The target was the antibiotic biosynthesis monooxygenase from Pseudoxanthomonas: MYPDTPPTSVSYRYGLATFIKVQEGARDAFIDVLGEVATVACQTPGCLDYIISLVPGEPHGVFVTEFWRSIDDQRGALHRPEIVALIERCSPLIDRVEQRALEPVA

The starting binder was an antibody Fv, with its heavy and light chains each numbered sequentially: VH: EVQLVQSGAEVKKPGSSVKVSCKASGGNFRKDTISWVRQAPGQGLEWMGVIAPIQGYTNYAQKFQGRVTITADESTSTAYMELSSLRSEDTAVYYCARSLNDEKKRYSAAYWGQGTLVTVSS VL: NFMLTQPHSVSESPGKTVTISCTRSSGVFNKKYLQWYQQRPGSAPTTVIYDANKRPSGVPDRFSGSIDSSSNSASLTISGLKTEDEADYYCQSLNPLLQAYVFGGGTKLTVL

The two are predicted to dock like this:
């Protein structure tokens, strides 16, 4: 079963950090819709955390941290029809997005 | 000056794999995104996937999930697209498209490679 | 995902104006994620409009873009048509959270 050196816990987990700058005046509406994404996503097996945060000093900024059992679980959740529909409602409210994949180590 | 130069045309048999390269010059390769788009003869443009090296991010169109792998080598400023289990309907011109990562152009395809014809025939 | 619908073909005479539509099947366009590409036969696509209405350097000002939010439609307008404008034109958008492109089916412009 195990190789001579067992895989680390990080090889079984996937993280994604996303900074979203929203259009002027759109932040409340964006967080409302994204809150629904978080709820539906974390009913999915494989979702460990989905946290939406404000960023101090960024009046148009929203930060999302996601942790999943695997990248395949995260990508699979994003293709679910109810998630797709919610993400499409977010799209017109977005100015820009910056993402960083994470490899959890603890 | 931003340029994208792709590898040459290839003829492949069904069931094999192809790996197309896209060498970028100019700009900041690490910060840019590279998408791969194909076009079958007489058909429209079809997005295959994207890589964003500094973001550590890849994503693939559902149609190609499991058959396509997109990678980047930052030391040579080269992106690669590998498509496996080739079939005759994979015959197409394959393009790379580079979006420069600045605040004004972050998600648009700004520059295209010249295209690589991949022909799949027995 | 959403779909982008374009007319299959349009035609118009030299010197005239043509408009090519791009209709989004669901949701509302965000101008930051709307591009138009021109593709001449045998050539790679080139960007003629980005961010809905901006022209890259070297694209003539007779090319313009717009969004009509009431009909959820985008338009590429080419005035003063020249025979060299005869090409296929594609609209393209994306979902920024997926970084996944969506292309319209393309429109063949014939300049008669």
């Amino acid at each position: 079963m195990y190789p001579d050196t067992p895989p680390t816990s990080v090889s079984y987990r996937y993280g994604l950090a996303t900074f979203i700058k929203v259009q002027e005046g759109a932040r409340d509406a964006f967080i409302d819709v994204l809150g629904e994404v978080a709820t539906v996503a974390c009913q999915t097996p494989g979702c460990l955390d989905y946290i939406i945060s404000l960023v101090p000093g960024e009046p148009h900024g929203v930060f999302v941290t996601e942790f999943w059992r695997s990248i395949d679980d995260q990508r699979g959740a994003l293709h679910r029809p109810e998630i797709v529909a919610l993400i499409e409602r977010c799209s017109p409210l977005i100015d820009r997005v910056e993402q960083r994949a994470l490899e959890p180590v603890a | 000056e931003v340029q994208l130069v792709q590898s040459g045309a290839e003829v492949k048999k069904p069931g094999s794999s192809v790996k197309v390269s896209c060498k970028a010059s100019g700009g900041n390769f690490r910060k840019d995104t590279i998408s791969w788009v194909r076009q079958a003869p007489g058909q429209g443009l079809e997005w295959m996937g994207v890589i964003a090296p500094i973001q550590g991010y890849t994503n693939y169109a559902q149609k190609f999930q499991g058959r396509v792998t997109i990678t980047a080598d930052e030391s040579t400023s080269t992106a690669y697209m590998e498509l496996s289990s080739l079939r005759s309907e994979d015959t197409a011109v394959y393009y790379c498209a580079r979006s420069l990562n600045d605040e004004k152009k972050r998600y648009s395809a700004a520059y295209w490679g010249q295209g690589t014809l991949v022909t799949v025939s027995s | 995902n959403f779909m982008l619908t374009q007319p299959h073909s349009v035609s118009e005479s030299p010197g005239k104006t043509v408009t090519i539509s791009c209709t989004r099947s669901s949701g509302v366009f965000n101008k930051k994620y709307l591009q138009w590409y021109q593709q001449r036969p045998g050539s790679a696509p080139t960007t003629v409009i980005y961010d809905a209405n901006k022209r890259p350097s070297g694209v003539p000002d007779r090319f313009s873009g717009s969004i009509d939010s009431s009909s959820n439609s985008a338009s590429l307008t080419i005035s003063g048509l020249k025979t060299e404008d005869e090409a296929d034109y594609y609209c393209q958008s994306l979902n920024p959270l997926l970084q996944a492109y969506v292309f319209g089916g393309g429109t063949k412009l014939t300049v008669l």

Every structure and every effect on binding here was predicted by computation, and none was measured.

The first design carried light L97→I, and if tested it should come out level with the starting binder, our template. In CDR-L3, the leucine lay against target I87, I94 and V97. Isoleucine kept the first two, apparently enough for this hydrophobic patch. The template stayed as it was.

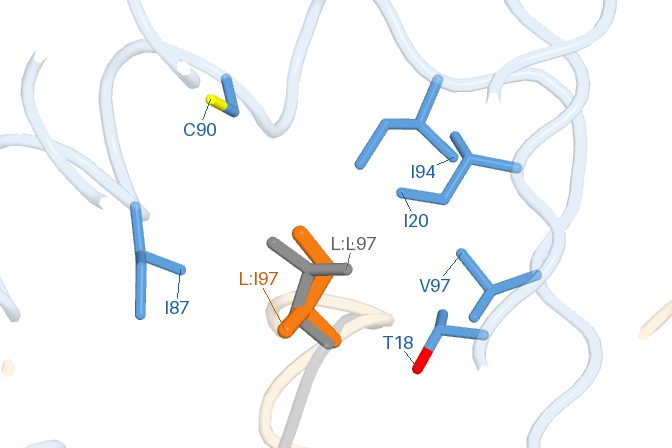
Light L97→I, with the old side chain in gray, the new one in orange and target residues, including I87, I94 and V97, in blue. The close-ups each come from a single predicted structure, whose polar contacts are dashed; the text follows the consensus of the predictions, so the two can differ.

Next came heavy E103→W + light V28→D, which was predicted to weaken affinity severely. The glutamate in CDR-H3 had grazed target R96, and the valine in CDR-L1 had rested on target P92. The variant could not be placed reliably, so either the bulky ring or the charge beside a proline might have been responsible.

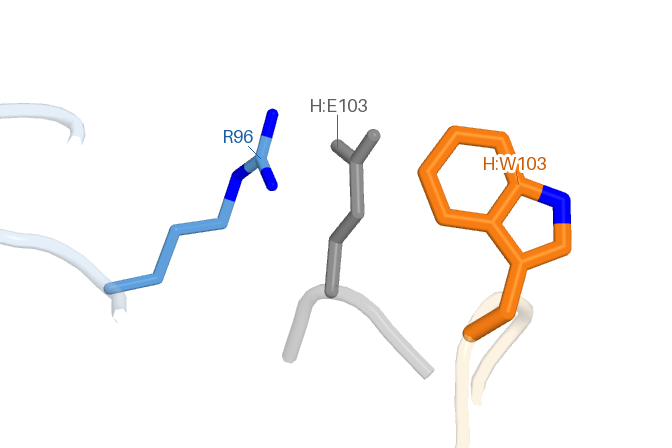
Heavy E103→W near target R96, with the variant laid onto the earlier design's pose.

With heavy R106→K, predicted affinity was maintained. The CDR-H3 arginine had leaned on target E98, while lysine found no lasting partner. Elsewhere, the backbone of light L97 gained a hydrogen bond to target Q99, and light R24 lost its salt bridge to target E88, changes that may have balanced out.

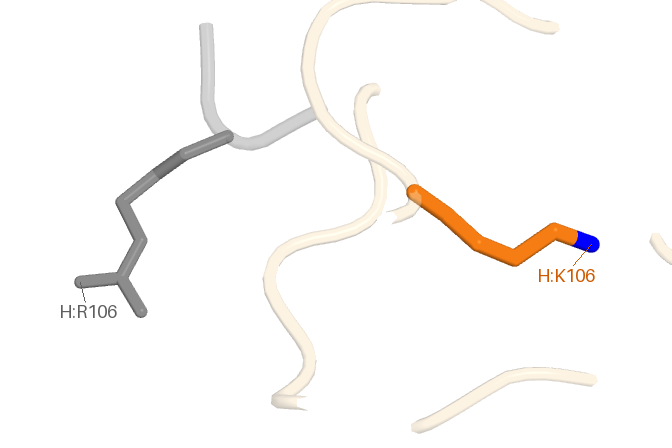
Heavy R106→K, with the old binder laid onto the new pose.

Heavy E103→R should also match the template in a test. The faint contact with target R96 disappeared, as did the packing of heavy Q62 on target H79. That a charge reversal mattered so little suggested this side chain contributed little.

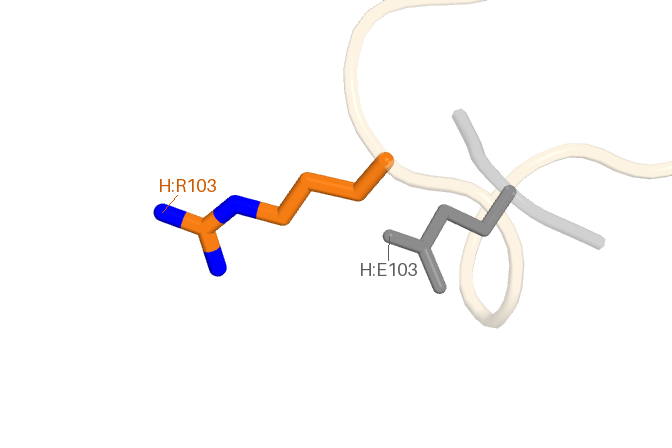
Heavy E103→R, with the old binder laid onto the new pose.

Light N95→E was predicted to improve affinity, and became the template. The CDR-L3 asparagine had only brushed target I87 and E88, whereas glutamate packed against E88. That brought two negative charges together, and target E88 also lost its contact with light F2 and its salt bridge with light R24. The contacts did not readily explain the gain.

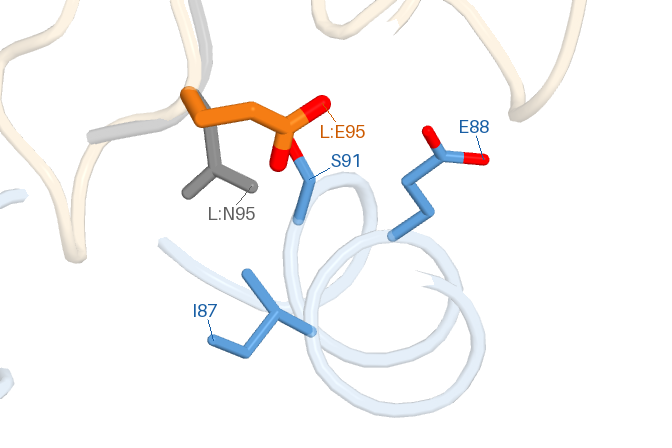
Light N95→E beside target I87, E88 and S91.

For heavy I54→E + heavy Q55→K, computed affinity held steady. Both CDR-H2 positions kept their backbone hydrogen bonds, to target R100 and A101 respectively, and such bonds can survive a change of side chain. Lysine lay on target R100, where glutamine had engaged E98 and Q99. Neither mutation was kept from this design.

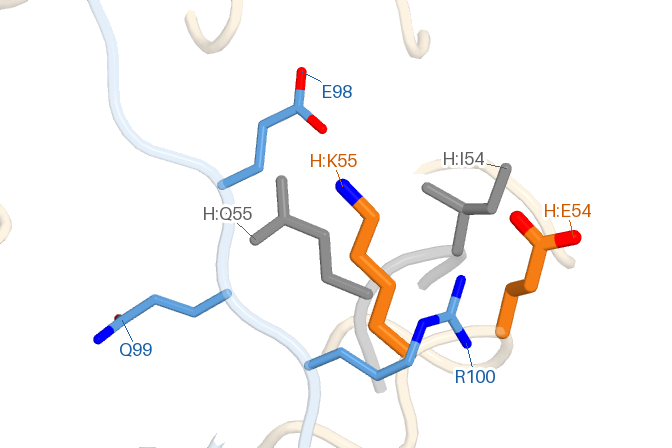
Heavy I54→E + heavy Q55→K with target E98, Q99 and R100.

Heavy I54→E + light V28→K should, if tested, come out ahead of the template, and both mutations were carried forward. Heavy 54 kept its backbone bond to target R100, while lysine settled onto target P92, which valine only skimmed in this template. Light F2 regained target E88, and light E95 traded its packing there for a hydrogen bond to target S91. The new contacts pointed toward the light chain, but neither mutation was tried alone.

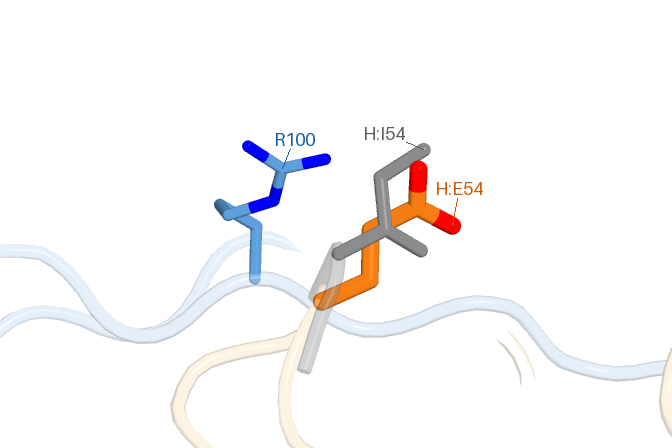
Heavy I54→E beside target R100.

Heavy E54→S + light Y33→T left predicted affinity as it was. Serine made the same backbone bond to target R100. In CDR-L1, threonine lost the tyrosine's hydrogen bond to the backbone of target D95 and made no stable contact in its place, suggesting that bond was dispensable.

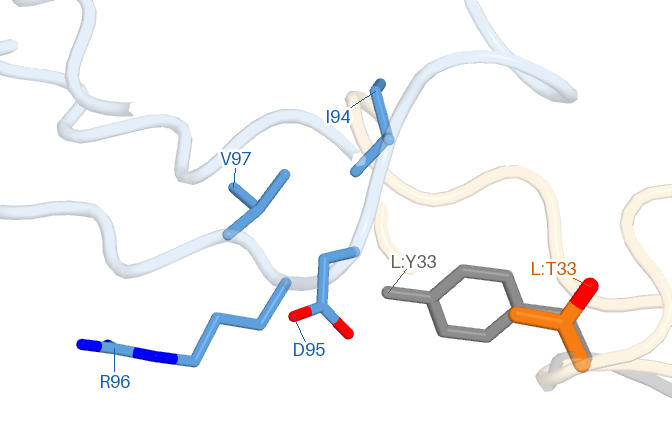
Light Y33→T facing target I94, D95, R96 and V97.

With light E95→K, modelled affinity worsened. Lysine might have seemed a natural partner for target E88, but it held on to nothing, and the hydrogen bond to target S91 was gone. The glutamate's fit probably counted for more than the nearby like charge.

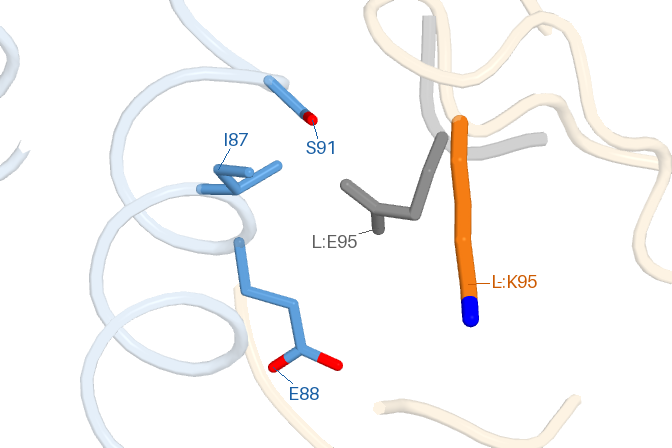
Light E95→K near target I87, E88 and S91.

Heavy G56→A + heavy Y57→H would be expected to fall behind the template. Alanine, like glycine, scarcely reached target A101. Tyrosine had covered target L16, R75 and Q99, whereas histidine offered just a hydrogen bond to Q99. Light F2 also let go of target E88, and light N30 of target P92. The cost could not be assigned to either mutation, since replacing a glycine can itself strain a loop.

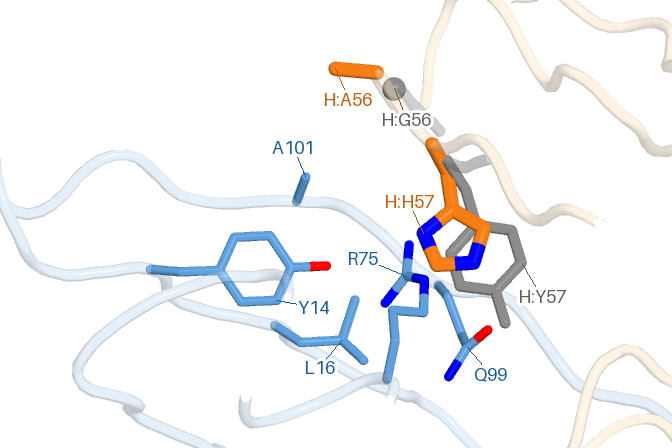
Heavy G56→A + heavy Y57→H among target L16, R75, Q99 and A101.

Light E95→K + light L97→S was predicted to weaken binding sharply, and yielded no trustworthy structure of the complex. In the template, the leucine nestled among target I20, I87, C90, I94 and V97. Because the lysine alone had done less harm, the further loss probably came from putting a small, polar serine into that hydrophobic patch.

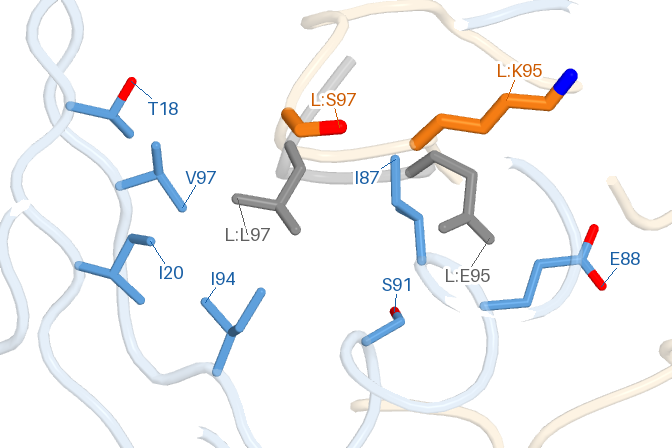
Light E95→K + light L97→S with target I20, I87, E88, S91, I94 and V97.

For light A52→T + light L98→Q, computed affinity dropped. Light 52, in CDR-L2, made no regular contact in either form. The leucine had rested on target L78; glutamine instead bonded to that residue's backbone and lay against target I87, while light L97 lost its bond to target Q99. Losing the hydrophobic contact seemed the likelier cause, though it was not isolated.

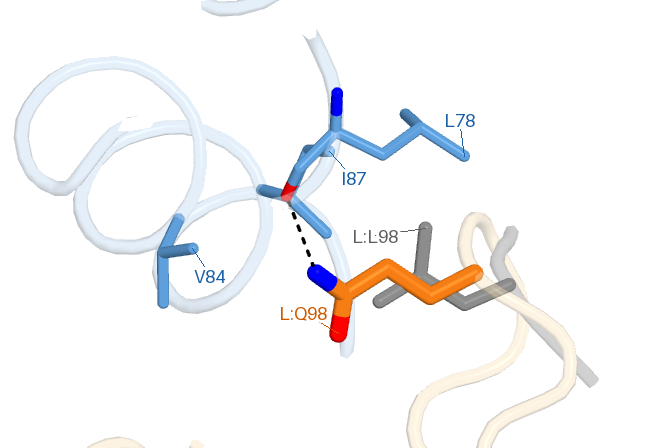
Light L98→Q beside target L78, V84 and I87.

Light L98→P should land far behind the template if tested. Where leucine had met target L78, there was now no dependable pose to inspect. Proline restricts the backbone and lacks an amide hydrogen, so it may have distorted CDR-L3 and displaced its neighbours too.

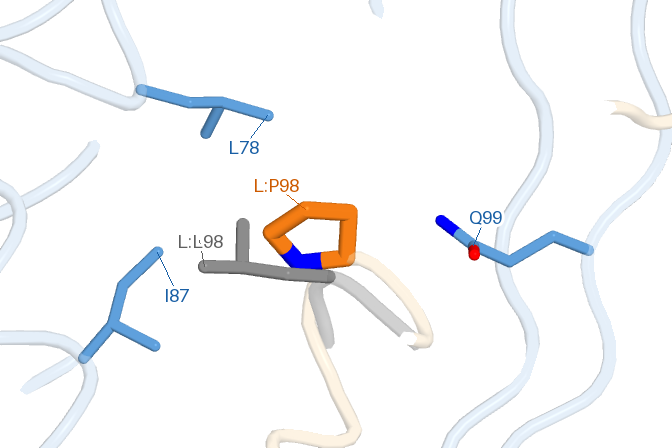
Light L98→P with target L78, I87 and Q99.

Heavy Y57→T left expected affinity about the same. Threonine only grazed the target surface around L16 and Q99 that tyrosine had covered, while heavy T58 gained a hydrogen bond to target R75 amid other shifts. The ring therefore seemed optional, and its loss alone was unlikely to explain the earlier result with histidine.

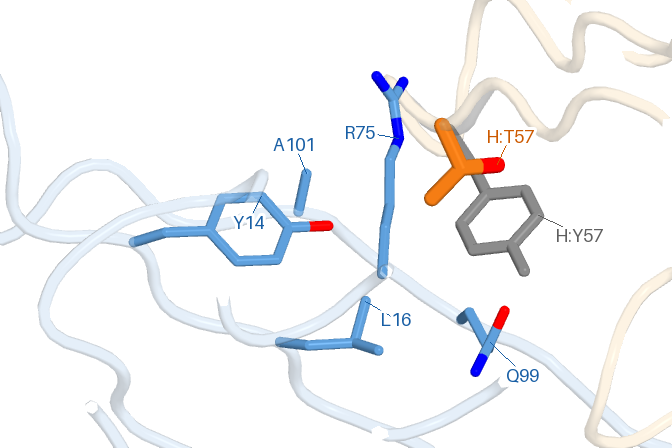
Heavy Y57→T among target Y14, L16, R75, Q99 and A101.

With light Y33→H, predicted affinity was unchanged. Histidine bonded to the backbone of both target I94 and D95, where tyrosine had reached only D95. Other contacts rearranged, with light K28 leaving target P92, and the extra bond brought no evident net benefit.

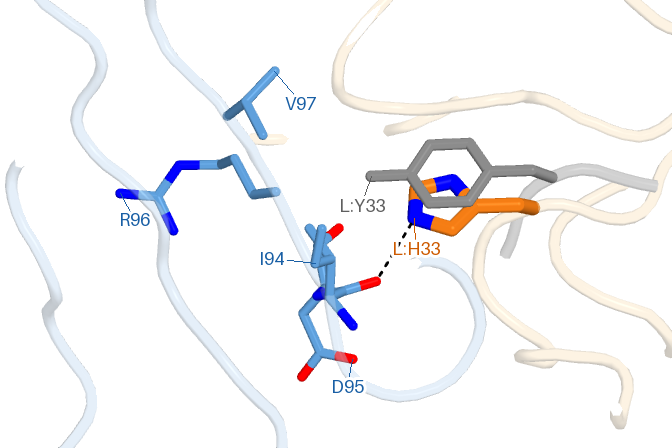
Light Y33→H facing target I94, D95, R96 and V97.

Light Y33→F should outperform the template in a test, and it was kept. Removing the hydroxyl ended the bond to the backbone of target D95, and the ring packed on target I94, while heavy Y107 gained contact with target R96. Since threonine and histidine had both matched tyrosine, nonpolar packing seemed more valuable here than hydrogen bonding.

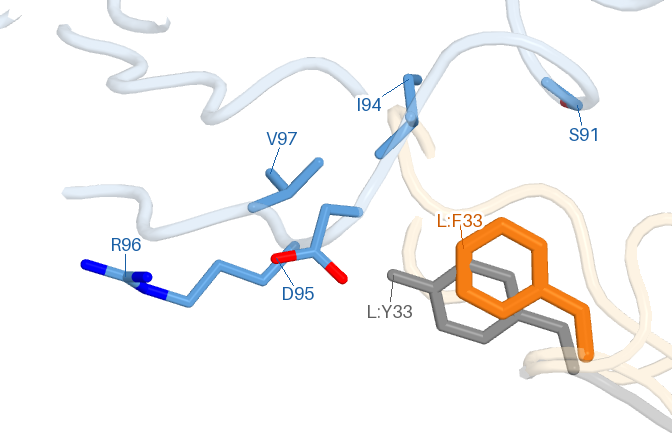
Light Y33→F with target S91, I94, D95, R96 and V97.

That design was the best overall, combining heavy I54→E + light V28→K + light Y33→F + light N95→E, and it was predicted to bind far better than the start, with a confidently modelled interface: VH: EVQLVQSGAEVKKPGSSVKVSCKASGGNFRKDTISWVRQAPGQGLEWMGVIAPEQGYTNYAQKFQGRVTITADESTSTAYMELSSLRSEDTAVYYCARSLNDEKKRYSAAYWGQGTLVTVSS VL: NFMLTQPHSVSESPGKTVTISCTRSSGKFNKKFLQWYQQRPGSAPTTVIYDANKRPSGVPDRFSGSIDSSSNSASLTISGLKTEDEADYYCQSLEPLLQAYVFGGGTKLTVL

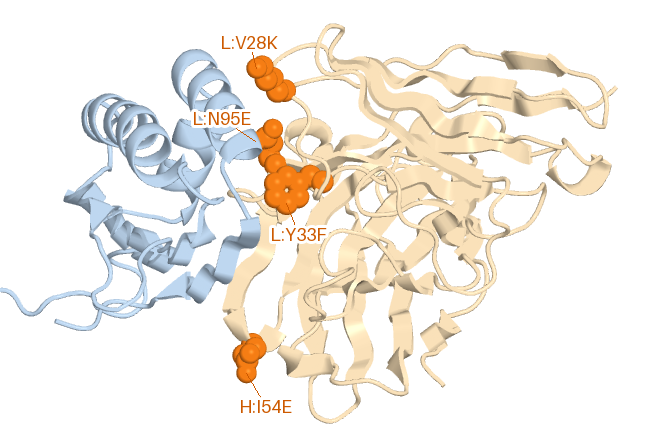
The whole final complex, with the target in pale blue, the binder in pale orange and the side chains that differ from the start as orange spheres.

So what did this target want? The predictions favored a hydrophobic centre in CDR-L3, with leucine or isoleucine at light 97 against target I87 and I94, and leucine at light 98 on target L78. Around it, they favored phenylalanine at light 33 on target I94 and glutamate at light 95 within reach of target S91. Lysine at light 28, on target P92, was favored together with glutamate at heavy 54.

Heavy 54 and 55 held target R100 and A101 through their backbones and appeared tolerant of different side chains, while heavy 57 accepted threonine. Light N30, light K32 and heavy Y107 also gripped the target stretch from S91 to V97, but were never varied.

The predictions argued against proline at light 98 and lysine at light 95. Less certainly, because these came in pairs, they disfavored polar residues at light 97 and 98, tryptophan at heavy 103 with aspartate at light 28, and alanine at heavy 56 with histidine at heavy 57. On this surface, modelled binding seemed to follow close packing more than charge matching or extra hydrogen bonds.